Supplementary Note: Stepwise substitution of a nanobody against a DUF2019 domain-containing protein

The nanobody covers a mostly helical face of its target, a DUF2019 domain-containing protein from Eubacteriales. This surface combines exposed aromatic and aliphatic side chains with acidic residues, a few lysines and polar loop edges. Each chain is numbered sequentially from its first residue, not by an antibody scheme.

Target sequence: MEQVQRLIEEFITACMRLQESEEAGDYKTTNLQYDKLKKIRANLRTIGKHAFEEIIPLISNENIYVRYNAAFSIIPIEPEKARNTLNEIANSRGIIAFTSKMTLQEWDNGNLKFD

Starting nanobody sequence: QVQLQESGGGLVQAGGSLRLSCAASGNISSIYGMGWYRQAPGKERELVASISRKGYTYYADSVKGRFTISRDNAKNTVYLQMNSLKPEDTAVYYCAASKYKGFFGIAINEKQYQYWGQGTQVTVSS

This is the structural model for those sequences.
Amino acid sequence: MEQVQRLIEEFITACMRLQESEEAGDYKTTNLQYDKLKKIRANLRTIGKHAFEEIIPLISNENIYVRYNAAFSIIPIEPEKARNTLNEIANSRGIIAFTSKMTLQEWDNGNLKFD
Amino acid sequence: QVQLQESGGGLVQAGGSLRLSCAASGNISSIYGMGWYRQAPGKERELVASISRKGYTYYADSVKGRFTISRDNAKNTVYLQMNSLKPEDTAVYYCAASKYKGFFGIAINEKQYQYWGQGTQVTVSS
Repeated sequence: MEQVQRLIEEFITACMRLQESEEAGDYKTTNLQYDKLKKIRANLRTIGKHAFEEIIPLISNENIYVRYNAAFSIIPIEPEKARNTLNEIANSRGIIAFTSKMTLQEWDNGNLKFD
Repeated sequence: QVQLQESGGGLVQAGGSLRLSCAASGNISSIYGMGWYRQAPGKERELVASISRKGYTYYADSVKGRFTISRDNAKNTVYLQMNSLKPEDTAVYYCAASKYKGFFGIAINEKQYQYWGQGTQVTVSS
């Protein structure tokens, strides 16, 4: 049984649901998935550094919301990989591209806060 | 429900300044972000500036450096300080509020805002 693997699968699922709900204008589901992602990150941190690092490979996931959320999560531990991924997403279109642009801006300004 | 009331619009000469206010009342605990949109005649409504509960801010490129958004949590009021006004800033300015949390509490898509004020006219003469 892999507690960490289940959390990573839940992370991916939550990101995909976040994309669907955000594009549909469903703020309730969007907020739920955002909160779930915060809890998943917290749970991975509680297990240990090795568990949290299992987010890193997700910066290469096929889903752009998975890539964004993974990149955001790993800023403190893999800043170069995070920045490269966020730049790629920022050059795309839609809400997630804007979110990525804002992430980079606040990071560069020293204002970015992590949960 | 949330009610939004704008004030502070008016007529001003190019290069001048105005300060818009948006007072929020009602069930404000459900609001994670507030912003200012503007709409000139014949144009689409566009996001001008946004501020989150956590203090994150966003500015459209056309106003960056000239406009400042801020909030007074005690008064549940958001302000837009508009400096170096240009004739192209002429529009009806709308306050809007969003229930979306997100990473920043900043929403950029008009569909992400559930509550809108009635609008206040800003006219910048040359």

In the starting design, CDR3 does most of the work. Lys99 and Tyr100 sit by target Tyr27, Lys101 pairs with target Asp35, and Phe103 lies among target Tyr34, Tyr68, Asn69 and Phe72. Phe104 rests on target Thr99, Met102, Thr103 and Leu112, while Ile106 and Ile108 meet target Phe98. From CDR2, Tyr56 and Tyr58 reach target Glu106 and Phe98. Each round applies substitutions to the best design so far, the baseline. All structures and rankings here are computed predictions, not measurements, and real binding may differ.

1. The first round combines Y32W in CDR1, Y58H in CDR2 and Y100V in CDR3. Tyr32 only grazes target Asn31, and Tyr58 lies against target Phe98. Tyr100 contacts target Gly25, Tyr27 and Thr30, and its side chain hydrogen-bonds to the backbone of Gly25. The variant ranks about the same, so the starting design remains the baseline. His58 stays on Phe98, Trp32 finds no lasting partner, and Val100 keeps only Tyr27. Valine has no hydroxyl to replace the lost hydrogen bond, yet the combined change appears nearly neutral.

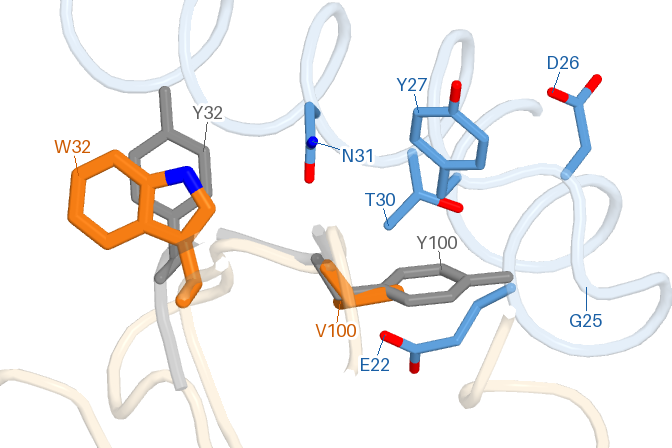
Close-up of Y100V and Y32W, with the old side chains in gray, the new ones in orange, and target residues including Gly25, Tyr27, Thr30 and Asn31 in blue. Dashes in these pictures mark polar contacts in a single prediction; only those that persist from model to model count as bonds in the text.

2. Next come T57V in CDR2 and K101L in CDR3. Thr57 lightly touches target Met102, Gln105 and Glu106. Lys101 does more: it forms a salt bridge with target Asp35, packs against Asn31 and Asp35, and hydrogen-bonds to Asn31 through its backbone. The pair ranks worse, and the baseline is unchanged. Leu101 retains the backbone bond and its contact with Asn31 but loses Asp35, although the backbone of Gly102 gains a bond to Asn31. A likely reason is that leucine, being uncharged, cannot answer the acidic Asp35; Val57 changes too, so the cause is not isolated.

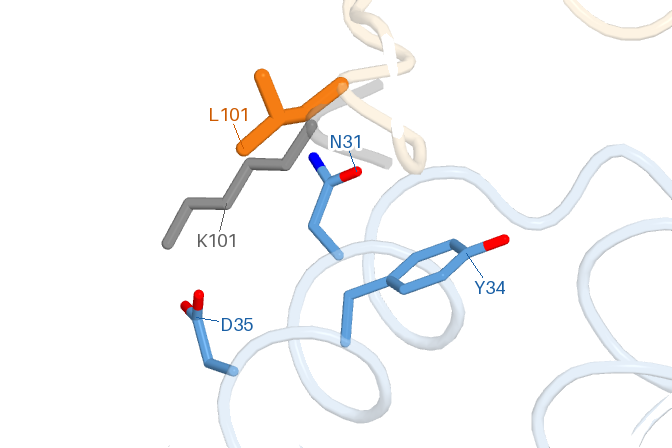
Close-up of K101L beside target residues Asn31, Tyr34 and Asp35.

3. Round three keeps a positive charge at position 101 with K101R and adds G102L next to it. In the baseline, Lys101 holds target Asp35 and Asn31 as before, while Gly102 barely meets target Tyr34. This variant also ranks worse and is not carried forward. Arg101 preserves the salt bridge and adds contact with Tyr34, but it now lies close to target Lys38. Leu102 settles against target Glu22, to which Gln112 gains a hydrogen bond, and Phe104 loses Thr99. Like charges near Lys38 may contribute to the penalty, though Leu102 could be equally responsible.

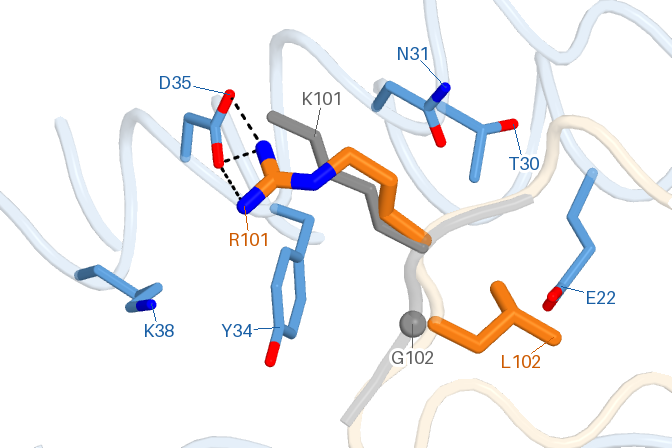
Close-up of K101R and G102L, with target residues including Glu22, Asn31, Tyr34, Asp35 and Lys38.

4. Here Y58V in CDR2 joins G102D and I106L in CDR3. Tyr58 and Ile106 both pack against target Phe98, and Gly102 has only its slight contact with Tyr34. The result ranks worse, leaving the starting design as the baseline. Val58 and Leu106 now rest on target Met102 instead of Phe98, while Asp102 packs against Tyr34. Reduced cover over the large, nonpolar Phe98 is a plausible cause, but the three substitutions cannot be separated.

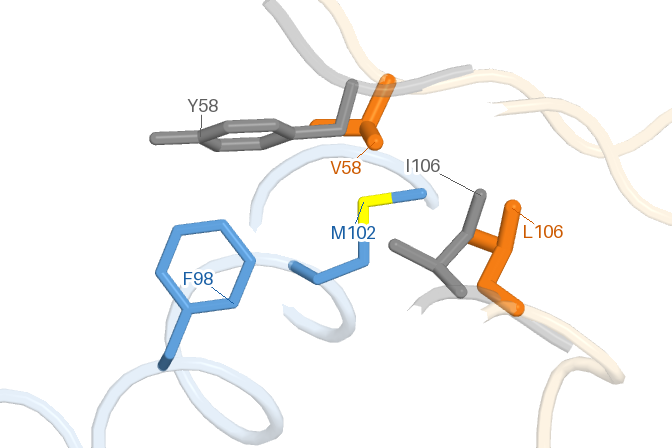
Close-up of Y58V and I106L beside target residues Phe98 and Met102.

5. Two aromatic residues are replaced in this round, through Y58N and F103I. Tyr58 lies on target Phe98; Phe103, in CDR3, spans target Tyr34, Tyr68, Asn69 and Phe72. This combination ranks better and becomes the new baseline. Asn58 still packs against Phe98, whereas Ile103 keeps Tyr34 and Phe72 but gives up Tyr68 and Asn69. The contacts shrink, so they do not explain the gain; perhaps a compact nonpolar side chain simply fits more easily at position 103.

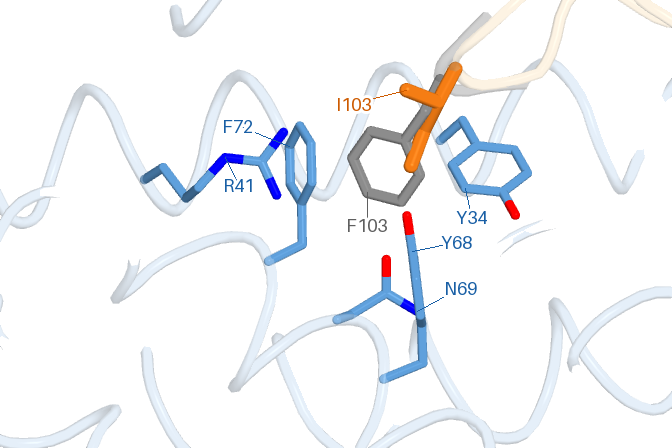
Close-up of F103I with target residues Tyr34, Arg41, Tyr68, Asn69 and Phe72.

6. From the new baseline, Y56W enlarges a CDR2 aromatic and I103A trims the CDR3 side chain just introduced. Tyr56 packs against target Met102 and Glu106; Ile103 sits on Tyr34 and Phe72. The variant ranks far worse, and the baseline stands. Trp56 keeps both of its neighbors and gains a hydrogen bond to Glu106. Ala103, by contrast, only brushes Tyr34, Tyr68 and Thr99, with Phe72 gone. Alanine is probably too small to fill this nonpolar site, which makes it the likelier source of the loss, though not a proven one.

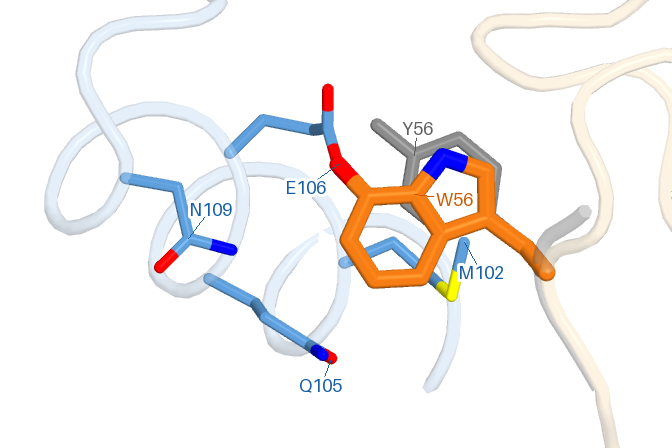
Close-up of Y56W, with the old binder laid onto the new pose, beside target residues Met102, Gln105, Glu106 and Asn109.

7. Four positions change together: Y32F, T57D, Y100G and I108F. Tyr32 and Thr57 make only light contacts, with target Asn31 and Met102 respectively. Tyr100 packs against Gly25, Tyr27 and Thr30, and its side chain hydrogen-bonds to the backbone of Asp26, while Ile108 packs against Phe98. The set ranks far worse and is dropped. The model no longer settles on a pose it trusts, so no new contacts can be read. Glycine removes the whole side chain that met Tyr27, which may matter, but the other three changes are equally open to suspicion.

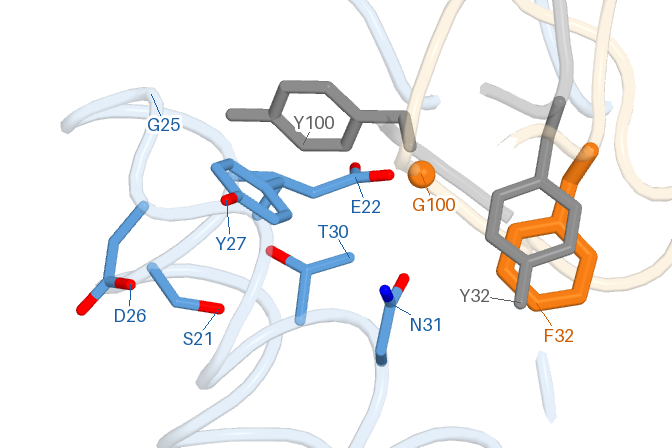
Close-up of Y100G and Y32F with target residues including Gly25, Asp26, Tyr27, Thr30 and Asn31.

8. This round tests Y32R, I103P, F104L and I108P. Tyr32 again only grazes Asn31, Ile103 covers target Tyr34 and Phe72, and Ile108 lies on Phe98. Phe104 has the broadest contact, with Thr99, Met102, Thr103, Glu106 and Leu112. Overall the variant ranks level with the baseline, which is kept. Leu104 retains only Met102, and Arg32 has no stable contact. In compensation, Pro103 adds Tyr68 and Thr99, Pro108 adds Ile95, and Asn58 reaches Met102. Tyr56 gains Asn111 and a side-chain hydrogen bond to the backbone of Lys113. Lys99 and Lys111 lose hydrogen bonds to Tyr27 and the backbone of Glu23, while Lys101 moves away from Lys38. These gains and losses may roughly cancel.

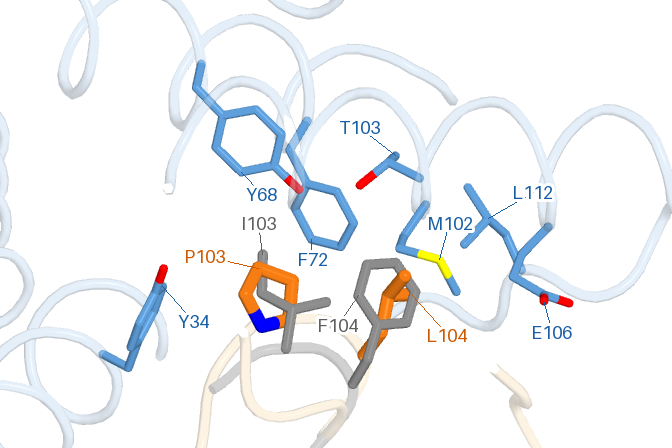
Close-up of F104L and I103P with target residues including Tyr34, Phe72, Met102, Glu106 and Leu112.

9. The next set is G33S, Y100M, I106L and N109T. Gly33, in CDR1, has no steady contact. Tyr100 packs against target Gly25, Tyr27 and Thr30 and hydrogen-bonds through its side chain to the backbone of Asp26; Ile106 sits on Phe98, and Asn109 on Ile95. Together they rank better, giving a new baseline. Met100 loses the hydrogen bond but keeps its packing and adds Glu22. Leu106 covers Met102 as well as Phe98, Thr109 stays on Ile95, and Ile108 now reaches Ile95 too. Lys111 loses its bond to the backbone of Glu23, and Lys101 is no longer close to Lys38. Broader nonpolar contact is a reasonable explanation, shared among the substitutions.

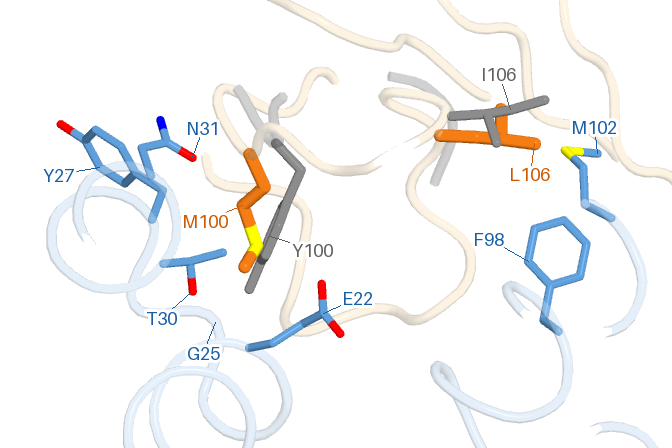
Close-up of Y100M and I106L with target residues including Glu22, Tyr27, Thr30, Phe98 and Met102.

10. Y56F, F104Y, L106I and K111N are made together. Tyr56 packs against target Glu106, Phe104 against Thr99, Met102, Thr103, Glu106 and Leu112, and Leu106 against Phe98 and Met102. Lys111 lightly touches Glu23, Ala24 and Gly25. The combination ranks worse, so the baseline does not move. Phe56 adds Met102, and Asn111 gains a side-chain hydrogen bond to the backbone of Glu23. Tyr104 bonds to Thr103 but loses Glu106 and Leu112, and Ile106 loses Met102. The new hydrogen bonds apparently do not repay the lost packing.

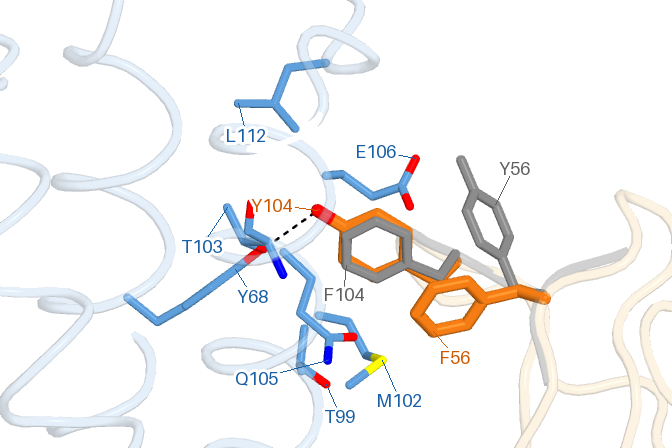
Close-up of F104Y and Y56F with target residues including Thr99, Met102, Thr103, Glu106 and Leu112.

11. Three CDR3 positions change in this round: M100I, G102F and Q114I. Met100 packs against target Glu22, Gly25, Tyr27 and Thr30. Gly102 hydrogen-bonds to Tyr34 through its backbone, and Gln114 packs against Tyr27. The variant ranks far worse and is set aside. Again no trustworthy pose emerges, so contacts offer no explanation. Phenylalanine is far bulkier than glycine and may not fit at position 102, but this round cannot single it out.

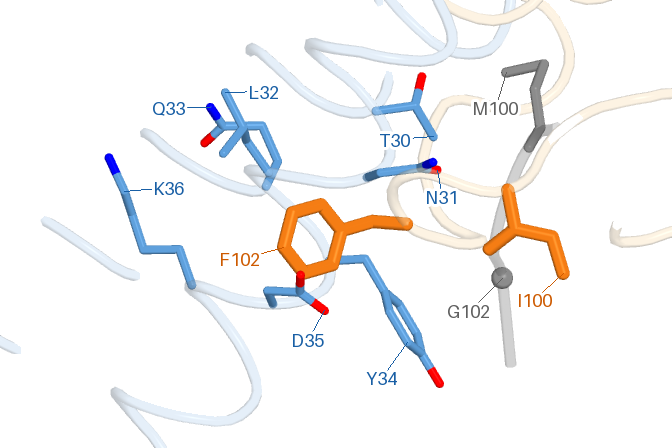
Close-up of M100I and G102F, with the variant laid onto the earlier design's pose, near target residues including Asn31, Tyr34 and Asp35.

12. K99R preserves charge, while L106S replaces a nonpolar side chain with a small polar one. Lys99 packs against target Tyr27 and hydrogen-bonds to Asn31 through its backbone; Leu106 covers Phe98 and Met102. The pair ranks far worse, and the baseline remains. Arg99 reproduces the contacts of Lys99. Ser106 loses Phe98 and only grazes Met102, while Met100 loses Gly25 and Phe104 loses Thr99. Serine's poor match to a nonpolar patch is the more likely cause.

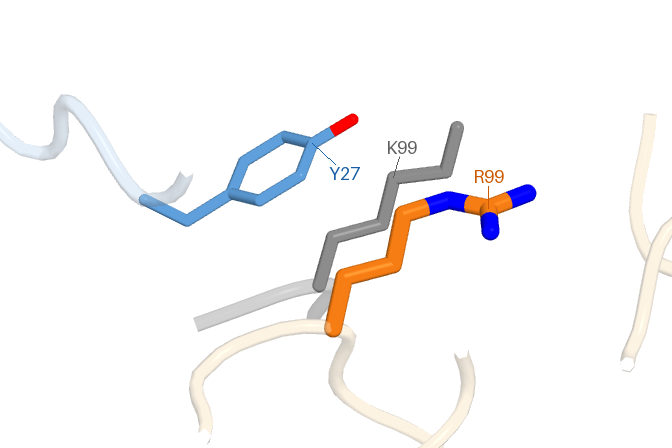
Close-up of K99R beside target residue Tyr27.

13. N58Q, I103L and L106A are tried next. Asn58 packs against target Phe98, Ile103 against Tyr34, Tyr68 and Phe72, and Leu106 against Phe98 and Met102. This version ranks far worse and is not kept. Gln58 and Leu103 touch the same residues as their predecessors, whereas Ala106 holds Phe98 but loses Met102. The smaller alanine plausibly leaves the nonpolar patch underfilled, though the other two changes may also contribute.

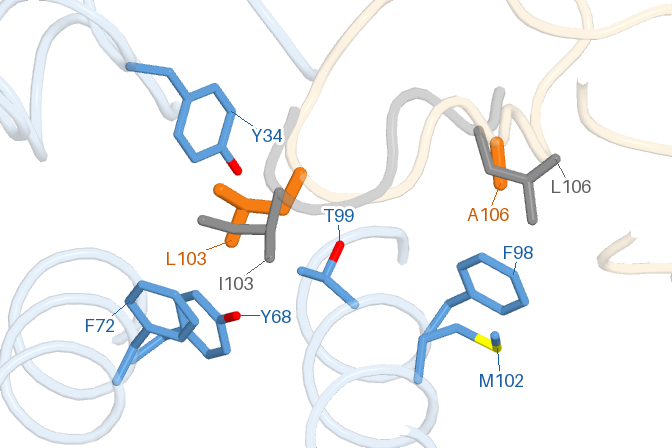
Close-up of I103L and L106A with target residues including Tyr34, Tyr68, Phe72, Phe98 and Met102.

14. A milder set follows: Y56F, L106I and I108V. Tyr56 packs against target Glu106, Leu106 against Phe98 and Met102, and Ile108 against Ile95 and Phe98. Even so, the variant ranks worse, and the baseline holds. All three replacements touch the same target residues as before, so the listed contacts do not account for the drop. Loss of the Tyr56 hydroxyl or of bulk at position 108 could contribute, but neither is isolated.

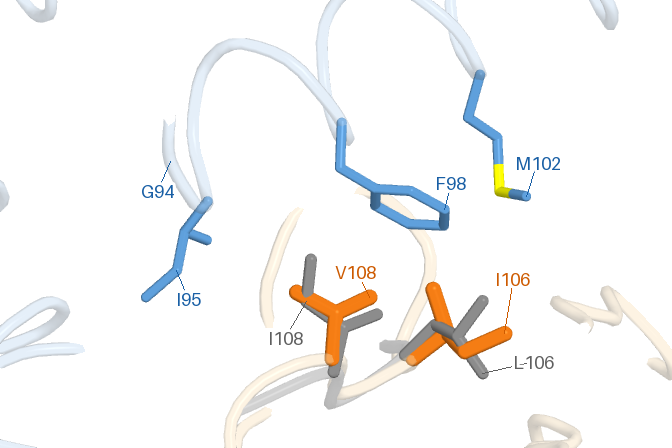
Close-up of I108V and L106I with target residues Gly94, Ile95, Phe98 and Met102.

15. This round joins Y56H and N58I in CDR2 with L106S in CDR3. Tyr56 lies on target Glu106, Asn58 on Phe98, and Leu106 on both Phe98 and Met102. The outcome ranks far worse, with no change of baseline. His56 adds Met102 and a hydrogen bond to Glu106, and Ile58 stays on Phe98. Ser106 is left barely touching Met102. As in round 12, a small polar side chain at position 106 coincides with a large drop, consistent with a need for nonpolar cover there.

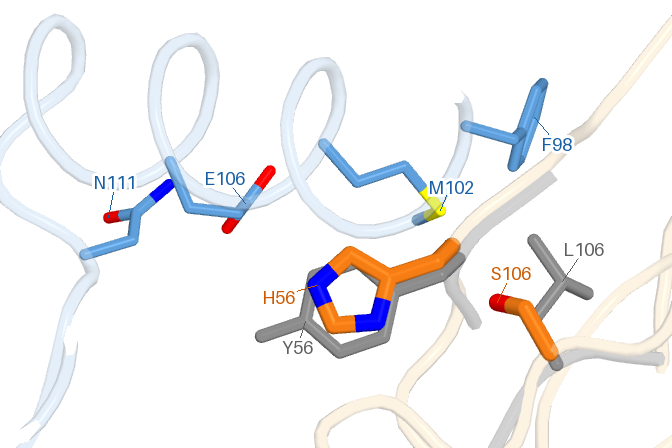
Close-up of Y56H and L106S with target residues Phe98, Met102, Glu106 and Asn111.

16. M34V, K54A and G102S alter one position in each CDR. Neither Met34 nor Lys54 has a steady target contact in the current baseline, and Gly102 hydrogen-bonds to target Tyr34 through its backbone. The set ranks better and becomes the baseline. Val34 and Ala54 remain without steady contacts, and Ser102 keeps the backbone bond. The contacts therefore do not explain the improvement. Serine is at least small enough to preserve the arrangement at position 102.

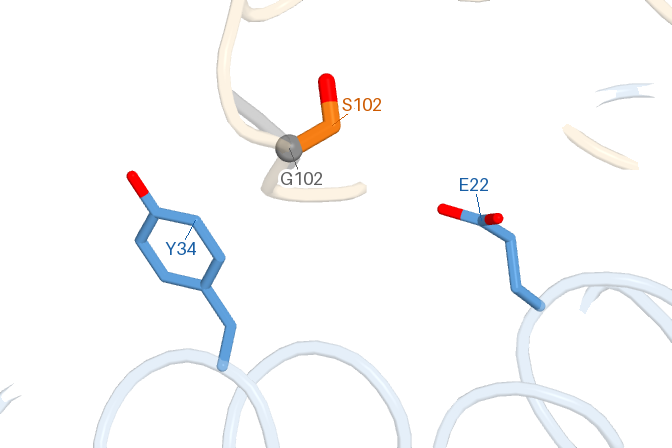
Close-up of G102S beside target residues Glu22 and Tyr34.

The design from round 16 is the overall best, and it ranks far better than the starting nanobody.

Final nanobody sequence: QVQLQESGGGLVQAGGSLRLSCAASGNISSIYSVGWYRQAPGKERELVASISRAGYTNYADSVKGRFTISRDNAKNTVYLQMNSLKPEDTAVYYCAASKMKSIFGLAITEKQYQYWGQGTQVTVSS

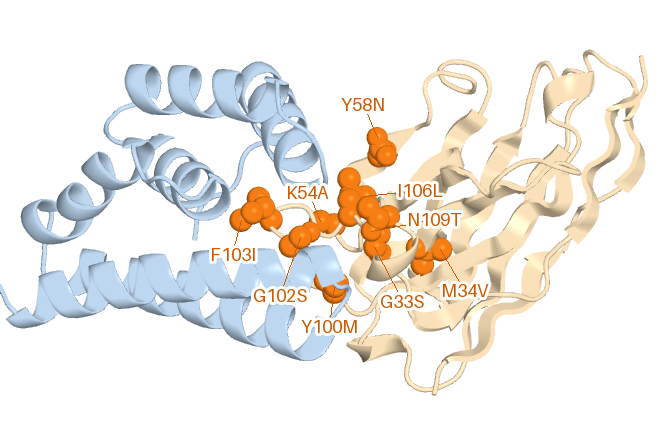
The whole final complex, with the target in pale blue, the binder in pale orange, and side chains that differ from the start shown as orange spheres.

What the predictions favor for this target is a nonpolar CDR3 core flanked by a well-placed positive charge. Position 106 gives the most consistent signal: leucine belongs to the best design, covering target Phe98 and Met102, while sets containing serine or alanine there rank far worse. Isoleucine at 103 suits the site near Phe72, and alanine looks too small. Phe104 provides broad cover around Met102, and Ile108 fills the space by Ile95 and Phe98. Lys101 is worth keeping for Asp35, since the sets with leucine or arginine there both rank worse. Position 102 favors a small residue, glycine or serine, over leucine, aspartate or phenylalanine. Met100 works well beside Tyr27, and CDR2 favors Tyr56 near Glu106 with Asn58 on Phe98. Most of these preferences come from combined substitutions, so they are guides rather than isolated effects. The main things to avoid are small or polar side chains at 106, bulk at 102, and giving up established packing for a single new hydrogen bond.